A minibinder against a Roadblock/LC7 domain protein

A helical tyrosine stood out in the binding site of the target, a Roadblock/LC7 domain-containing protein from Nitrosopumilus sp., where it lay between two helices of a 64-residue minibinder. All structures here, and all gains, losses and ties in binding, were computed rather than measured.

Target sequence: MSEEEHYKLSENIMNLDSGIRFVTIIGNQGQMLYRGKRENIENYLDLYDQKLSAEHVLKSWKIRKEFEDAIGKTKFVMAQYEKIRRYTIPIDENRLLYITTEPNLSNNSFIQNIRDLIETFKKTP

Starting binder sequence: QFPLSWQDFDNMEKGLEKAEAKGADPAILRRMRAILDRMKAAGPKDADQADYFEFEDLLRQAMQ

In silico complex, binder last:
Amino acid sequence: MSEEEHYKLSENIMNLDSGIRFVTIIGNQGQMLYRGKRENIENYLDLYDQKLSAEHVLKSWKIRKEFEDAIGKTKFVMAQYEKIRRYTIPIDENRLLYITTEPNLSNNSFIQNIRDLIETFKKTP
Amino acid sequence: QFPLSWQDFDNMEKGLEKAEAKGADPAILRRMRAILDRMKAAGPKDADQADYFEFEDLLRQAMQ
Repeated sequence: MSEEEHYKLSENIMNLDSGIRFVTIIGNQGQMLYRGKRENIENYLDLYDQKLSAEHVLKSWKIRKEFEDAIGKTKFVMAQYEKIRRYTIPIDENRLLYITTEPNLSNNSFIQNIRDLIETFKKTP
Repeated sequence: QFPLSWQDFDNMEKGLEKAEAKGADPAILRRMRAILDRMKAAGPKDADQADYFEFEDLLRQAMQ
């Protein structure tokens, strides 16, 4: 998936709900492949703490893969905080979608809409 | 791409300072400082997005 495709995927995700604050794509070594941010939105974490948070997500993701033979692949992870909500959704074996939202986002189809978008962009030759 | 902001630069500055406080490699810190100074001089509207990604990647390296 090219940088233009990352941009288009991120833009389409951002447009799903006004409560989405950040859409980041990270590689399996923690590299930032794409960064999307809604205008005029405060980031509560400085860049060091943002990287720590992403590193924790990657380590957790590796641990969850150890259980795949017993309970299947991890489809997504949600972390609910007082000031934000965070979703981690796999794009493929090498890329994770790392989304930050307002803590009270109320979109019942949110996860499925994101997964549909991912499949659309993955299958575009 | 989403435009950078002065808050992004502030978060980058704080991130660099934390990495320094934790004893990160000074050579990496010097490169990060040079990038951030260049970006601040250009301003968020004109700063190069590639510089942001390089800074971010250097910070990731500094934390390892």

That tyrosine, Tyr48, shared a target helix with Leu47, Asp49, Lys51 and Leu52. Nearby lay the target's loop residues Met32 and Asp46 and its strand residues Tyr34, Arg35 and Lys37. Each candidate carried edits to the binder and was compared with the reference, the best design up to that point.

As for E56M, the binder was predicted to end up binding far worse. Glu56, in binder helix 3, had rested against target Met32 and formed a salt bridge with target Lys51. The candidate could not be placed reliably, plausibly because methionine offered the lysine no countercharge.

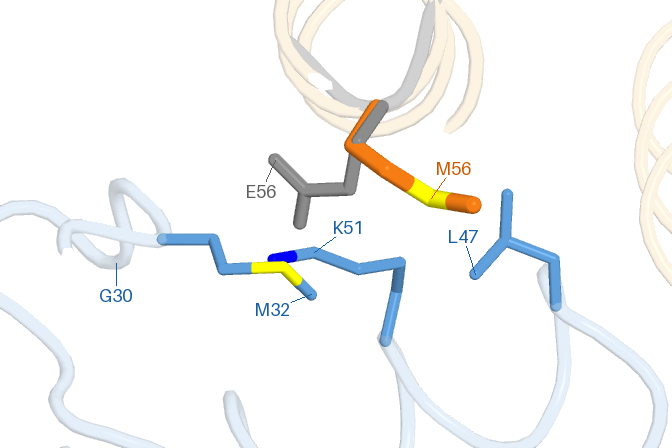
E56M laid onto the earlier pose near target Met32 and Lys51, with the old side chain gray, the new one orange and target residues blue. These views use one predicted model apiece and draw its polar contacts as dashes; a bond that most other predictions lack is treated as absent in the text.

What F53N did was sharply reduce predicted binding. Phe53, also in helix 3, had lain against target Met32 and Tyr34. A small polar amide probably could not cover these residues as the ring had, and the modelled complex became uncertain.

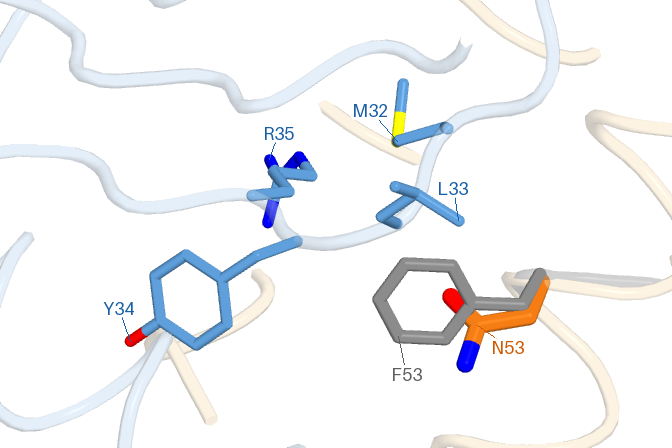
F53N laid onto the earlier pose near target Met32 and Tyr34.

K18E was likely a major setback for predicted binding. Lys18, in binder helix 1, had touched target Tyr48 and paired with target Asp46 and Asp49. No dependable pose emerged, consistent with an acid being repelled by both aspartates.

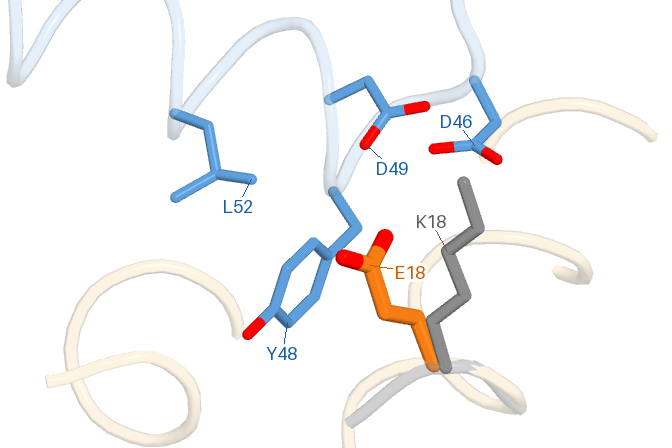
K18E laid onto the earlier pose near target Asp46, Tyr48 and Asp49.

Against the target, A19E/F53Q made for a much worse binder in the model. Ala19 of helix 1 had sat against target Tyr48, and Phe53 against target Met32 and Tyr34. Both nonpolar contacts received polar replacements and the binding mode was unresolved, but neither edit could be blamed individually.

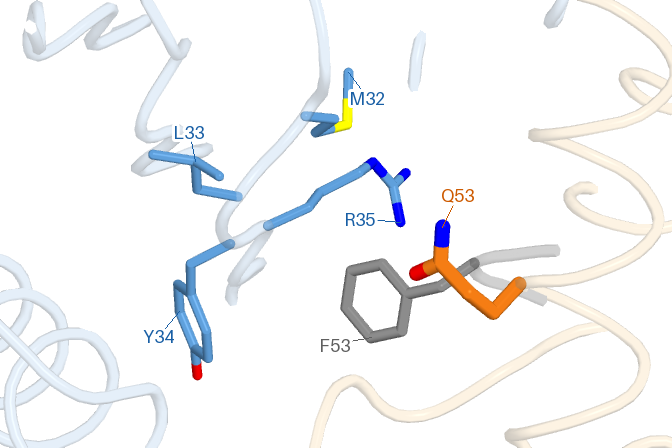
F53Q near target Met32, Tyr34 and Arg35.

Following Q1H, predicted binding was essentially unaltered. Gln1, at the tip of the binder's N-terminal loop, had only grazed target Tyr7, Tyr34 and Arg35. His1 made a backbone hydrogen bond to Tyr34 without evident benefit, and the edit was not kept.

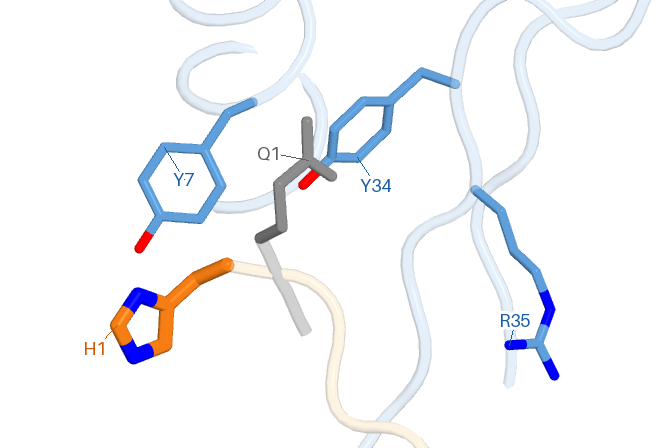
Q1H near target Tyr7, Tyr34 and Arg35.

In mutant F2I/L4T, computed binding was diminished. Phe2 and Leu4 of the same loop had brushed target Arg35, whereas neither replacement held a lasting contact. Binder Tyr52 also lost its packing against Arg35, suggesting that the pair had disturbed the surroundings of that arginine.

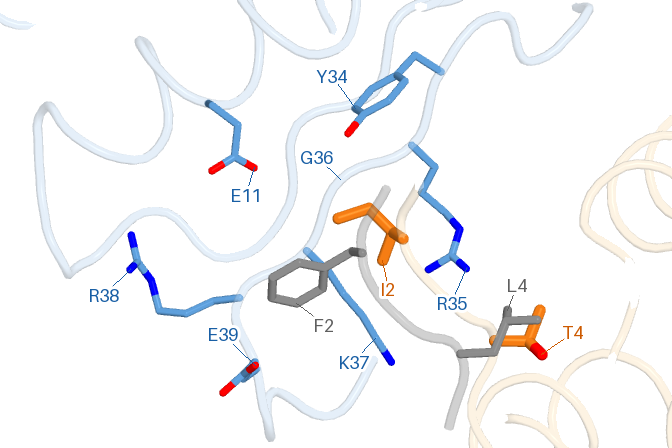
F2I/L4T near target Tyr34, Arg35 and Lys37.

As for M63F, the binder came out far worse in the prediction. Met63, at the end of helix 3, had fitted against target Tyr48, Lys51 and Leu52. The candidate lacked a credible pose, perhaps because a rigid ring could not follow a surface that suited flexible methionine.

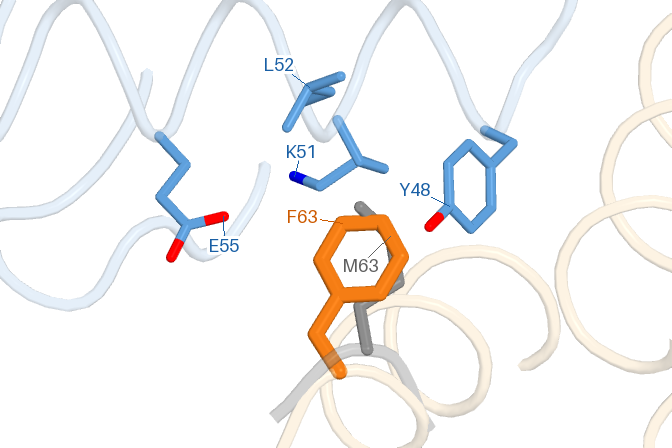
M63F near target Tyr48, Lys51 and Leu52.

The effect of Y52F was to reduce predicted binding. Tyr52 of helix 3 had contacted target Met32 and Arg35 and hydrogen-bonded to the arginine. Removing only its hydroxyl left the placement in doubt, which suggested that this bond helped orient the binder.

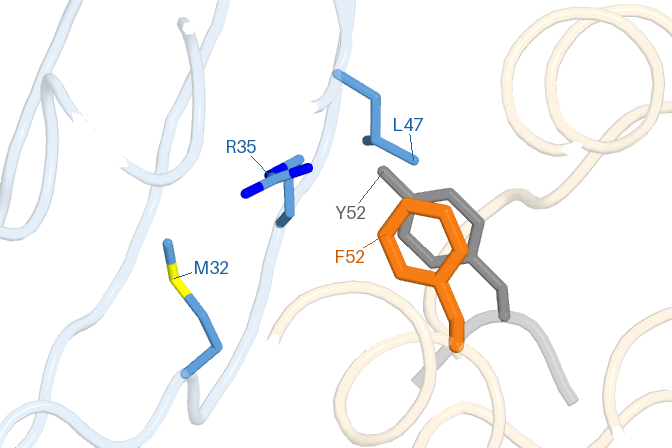
Y52F near target Met32 and Arg35.

Q1M/M63F was, by the calculation, likely a severe setback. It altered the lightly engaged Gln1 and again removed the methionine facing target Tyr48, Lys51 and Leu52. No reliable complex was obtained, and the earlier result for M63F alone was enough to account for this.

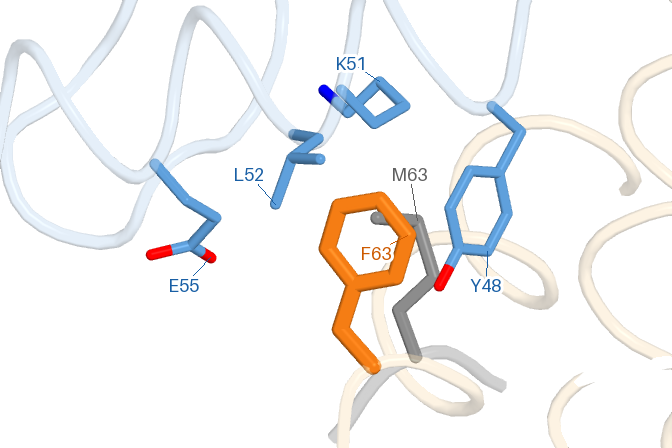
M63F, from Q1M/M63F, near target Tyr48, Lys51 and Leu52.

G15K/A19L made for a far weaker predicted binder. In helix 1, Gly15 had skimmed target Asp46 and Tyr48, and Ala19 had touched Tyr48. The pose was uncertain; larger side chains may have crowded the tyrosine, although their separate effects were unknown.

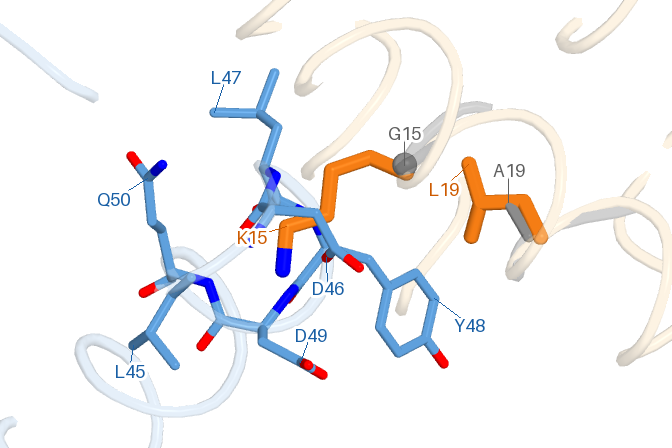
G15K/A19L laid onto the earlier pose near target Asp46 and Tyr48.

Following Q1R, modelled binding stayed about the same. Arg1 exchanged the glutamine's faint contacts for equally faint ones with target Glu3 and Tyr7. This position appeared to matter little, and the starting design remained the reference.

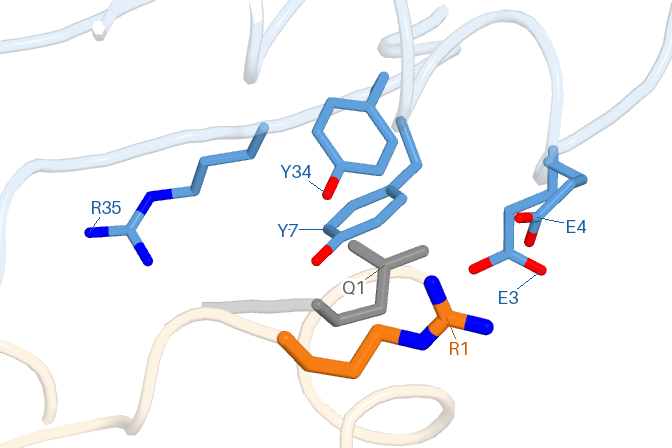
Q1R near target Glu3 and Tyr7.

In mutant E56D, predicted binding was enhanced. Asp56 kept the glutamate's contact with target Met32 and its salt bridge to target Lys51, while binder Arg60 stopped leaning on that lysine. The shorter acid may have held the charge pair with less freedom, though the contacts did not establish this. The candidate became the reference.

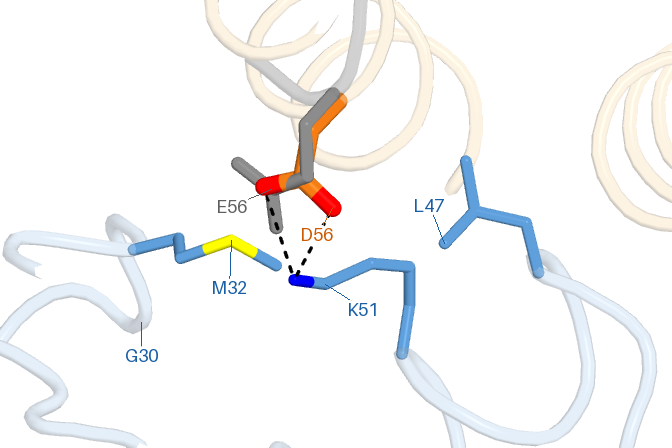
E56D near target Met32 and Lys51.

With F2G, the binder ended up binding better in the model. Phe2 had rested on target Arg35 in the reference, whereas Gly2 hydrogen-bonded to it through the main chain, including a backbone-to-backbone bond. Binder Pro3 also gained a backbone bond to Arg35, and binder Gln1 engaged target Tyr34. Glycine probably let the loop approach the strand in a way that bulkier residues did not. The edit was carried forward alongside E56D.

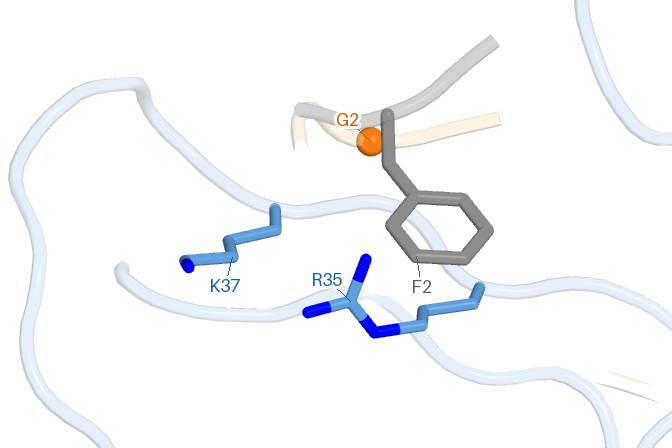
F2G near target Arg35 and Lys37.

What R60T did was lower predicted binding. Arg60 of helix 3 had hydrogen-bonded to the backbone of target Gln29 and lain along target Gly30 and Gln31. Thr60 bonded to target Lys51 instead, apparently too short to reach that loop.

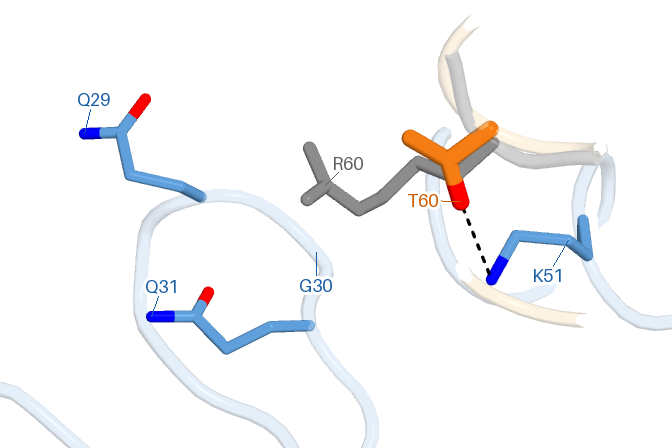
R60T near target Gln29, Gly30, Gln31 and Lys51.

M12R was likely a large setback for computed binding. Met12 of helix 1 had made only marginal contact with target Leu47, which did little to explain why the pose became unreliable. A charge beside that leucine, or disturbed packing within the binder, may have been responsible.

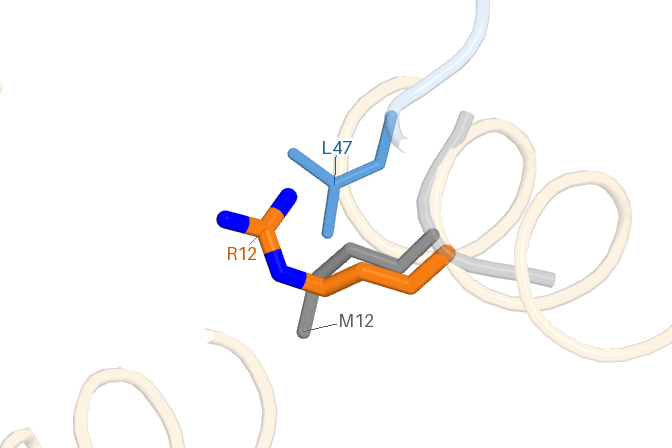
M12R near target Leu47.

Against the target, R60K made for a worse predicted binder. Lys60 still touched target Gly30 but lost the arginine's contact with Gln31 and its bond to the Gln29 backbone. Positive charge alone seemed insufficient, pointing to the reach and hydrogen bonding of the guanidinium group.

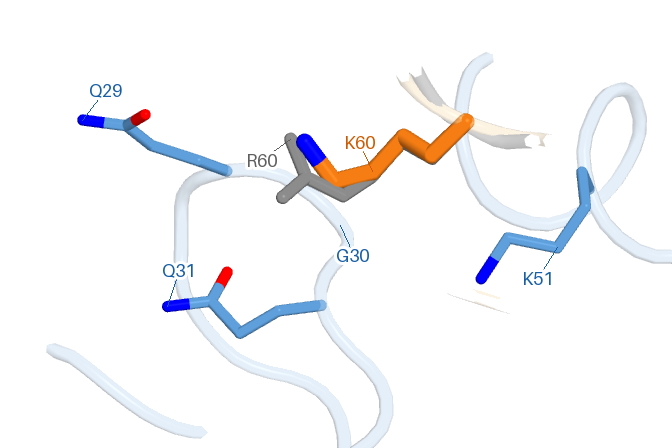
R60K near target Gln29, Gly30 and Gln31.

Following P3R/Q7K, predicted binding was enhanced. Arg3 kept the proline's backbone bond to target Lys37, but not its bond to Arg35 or its packing against Lys37 and Glu39. Lys7, in helix 1, touched target Glu42 as Gln7 had. Binder Gln1 lost a hydrogen bond to target Glu3, and binder Gly2 lost one to target Arg35. The contacts therefore did not explain the gain, although added positive charge near the target's Glu39 and Glu42 may have helped. Both edits entered the reference, with neither credited alone.

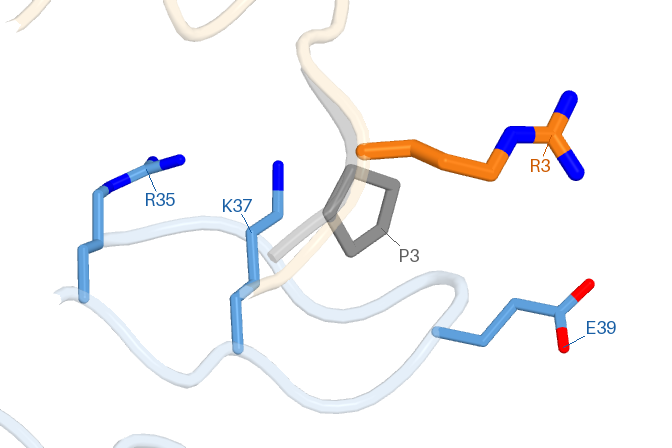
P3R near target Arg35, Lys37 and Glu39.

In mutant D56E, computed binding was greatly diminished. Asp56 had contacted target Met32 and paired with target Lys51, and restoring glutamate left no trustworthy pose. Because glutamate had made the same contacts in the starting design, the size of the loss was unexplained; the preference for the shorter acid may have depended on the intervening edits.

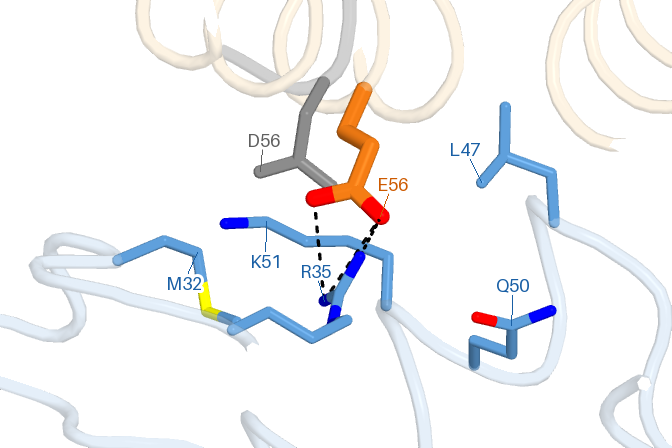
D56E near target Met32 and Lys51.

The best design overall was F2G/P3R/Q7K/E56D, which had a confidently modelled interface and was predicted to bind far better than the start.

Final binder sequence: QGRLSWKDFDNMEKGLEKAEAKGADPAILRRMRAILDRMKAAGPKDADQADYFEFDDLLRQAMQ

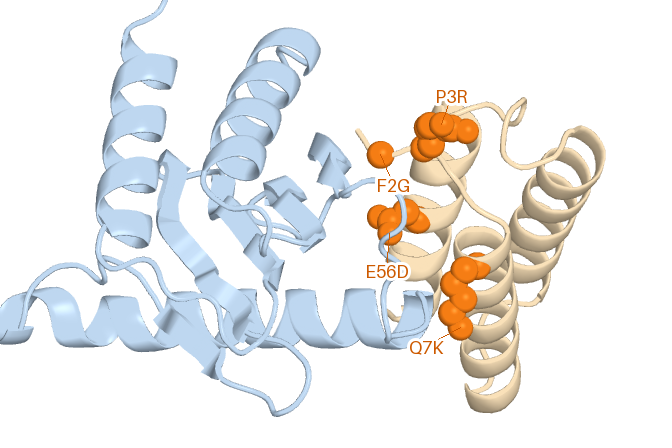
The final complex, with the target pale blue, the binder pale orange and side chains that differ from the start as orange spheres.

The predictions favored an interface carried by binder helix 3. It needed aromatic rings against target Met32, Tyr34 and Arg35, supplied by Phe53 and by Tyr52 with its hydroxyl. It also called for an acid at 56, preferably aspartate, facing target Lys51, arginine at 60 reaching the target's Gln29 backbone, and flexible methionine at 63 beside target Tyr48 and Leu52. Binder Phe55 and Leu59 covered target Leu47, and binder Asp8 paired with target Arg35 and Lys37, though none of these was varied.

In helix 1, the models favored lysine at 18 against target Asp46 and Asp49 and, less certainly, small residues at 15 and 19 beside target Tyr48. Near the N-terminus they favored glycine at 2 and the combination of Arg3 and Lys7, while position 1 was tolerant. The changes they disfavored were an acid at 18, arginine at 12, a small polar residue at 53, loss of the hydroxyl at 52 or the charge at 56, shorter side chains at 60, and a rigid ring at 63.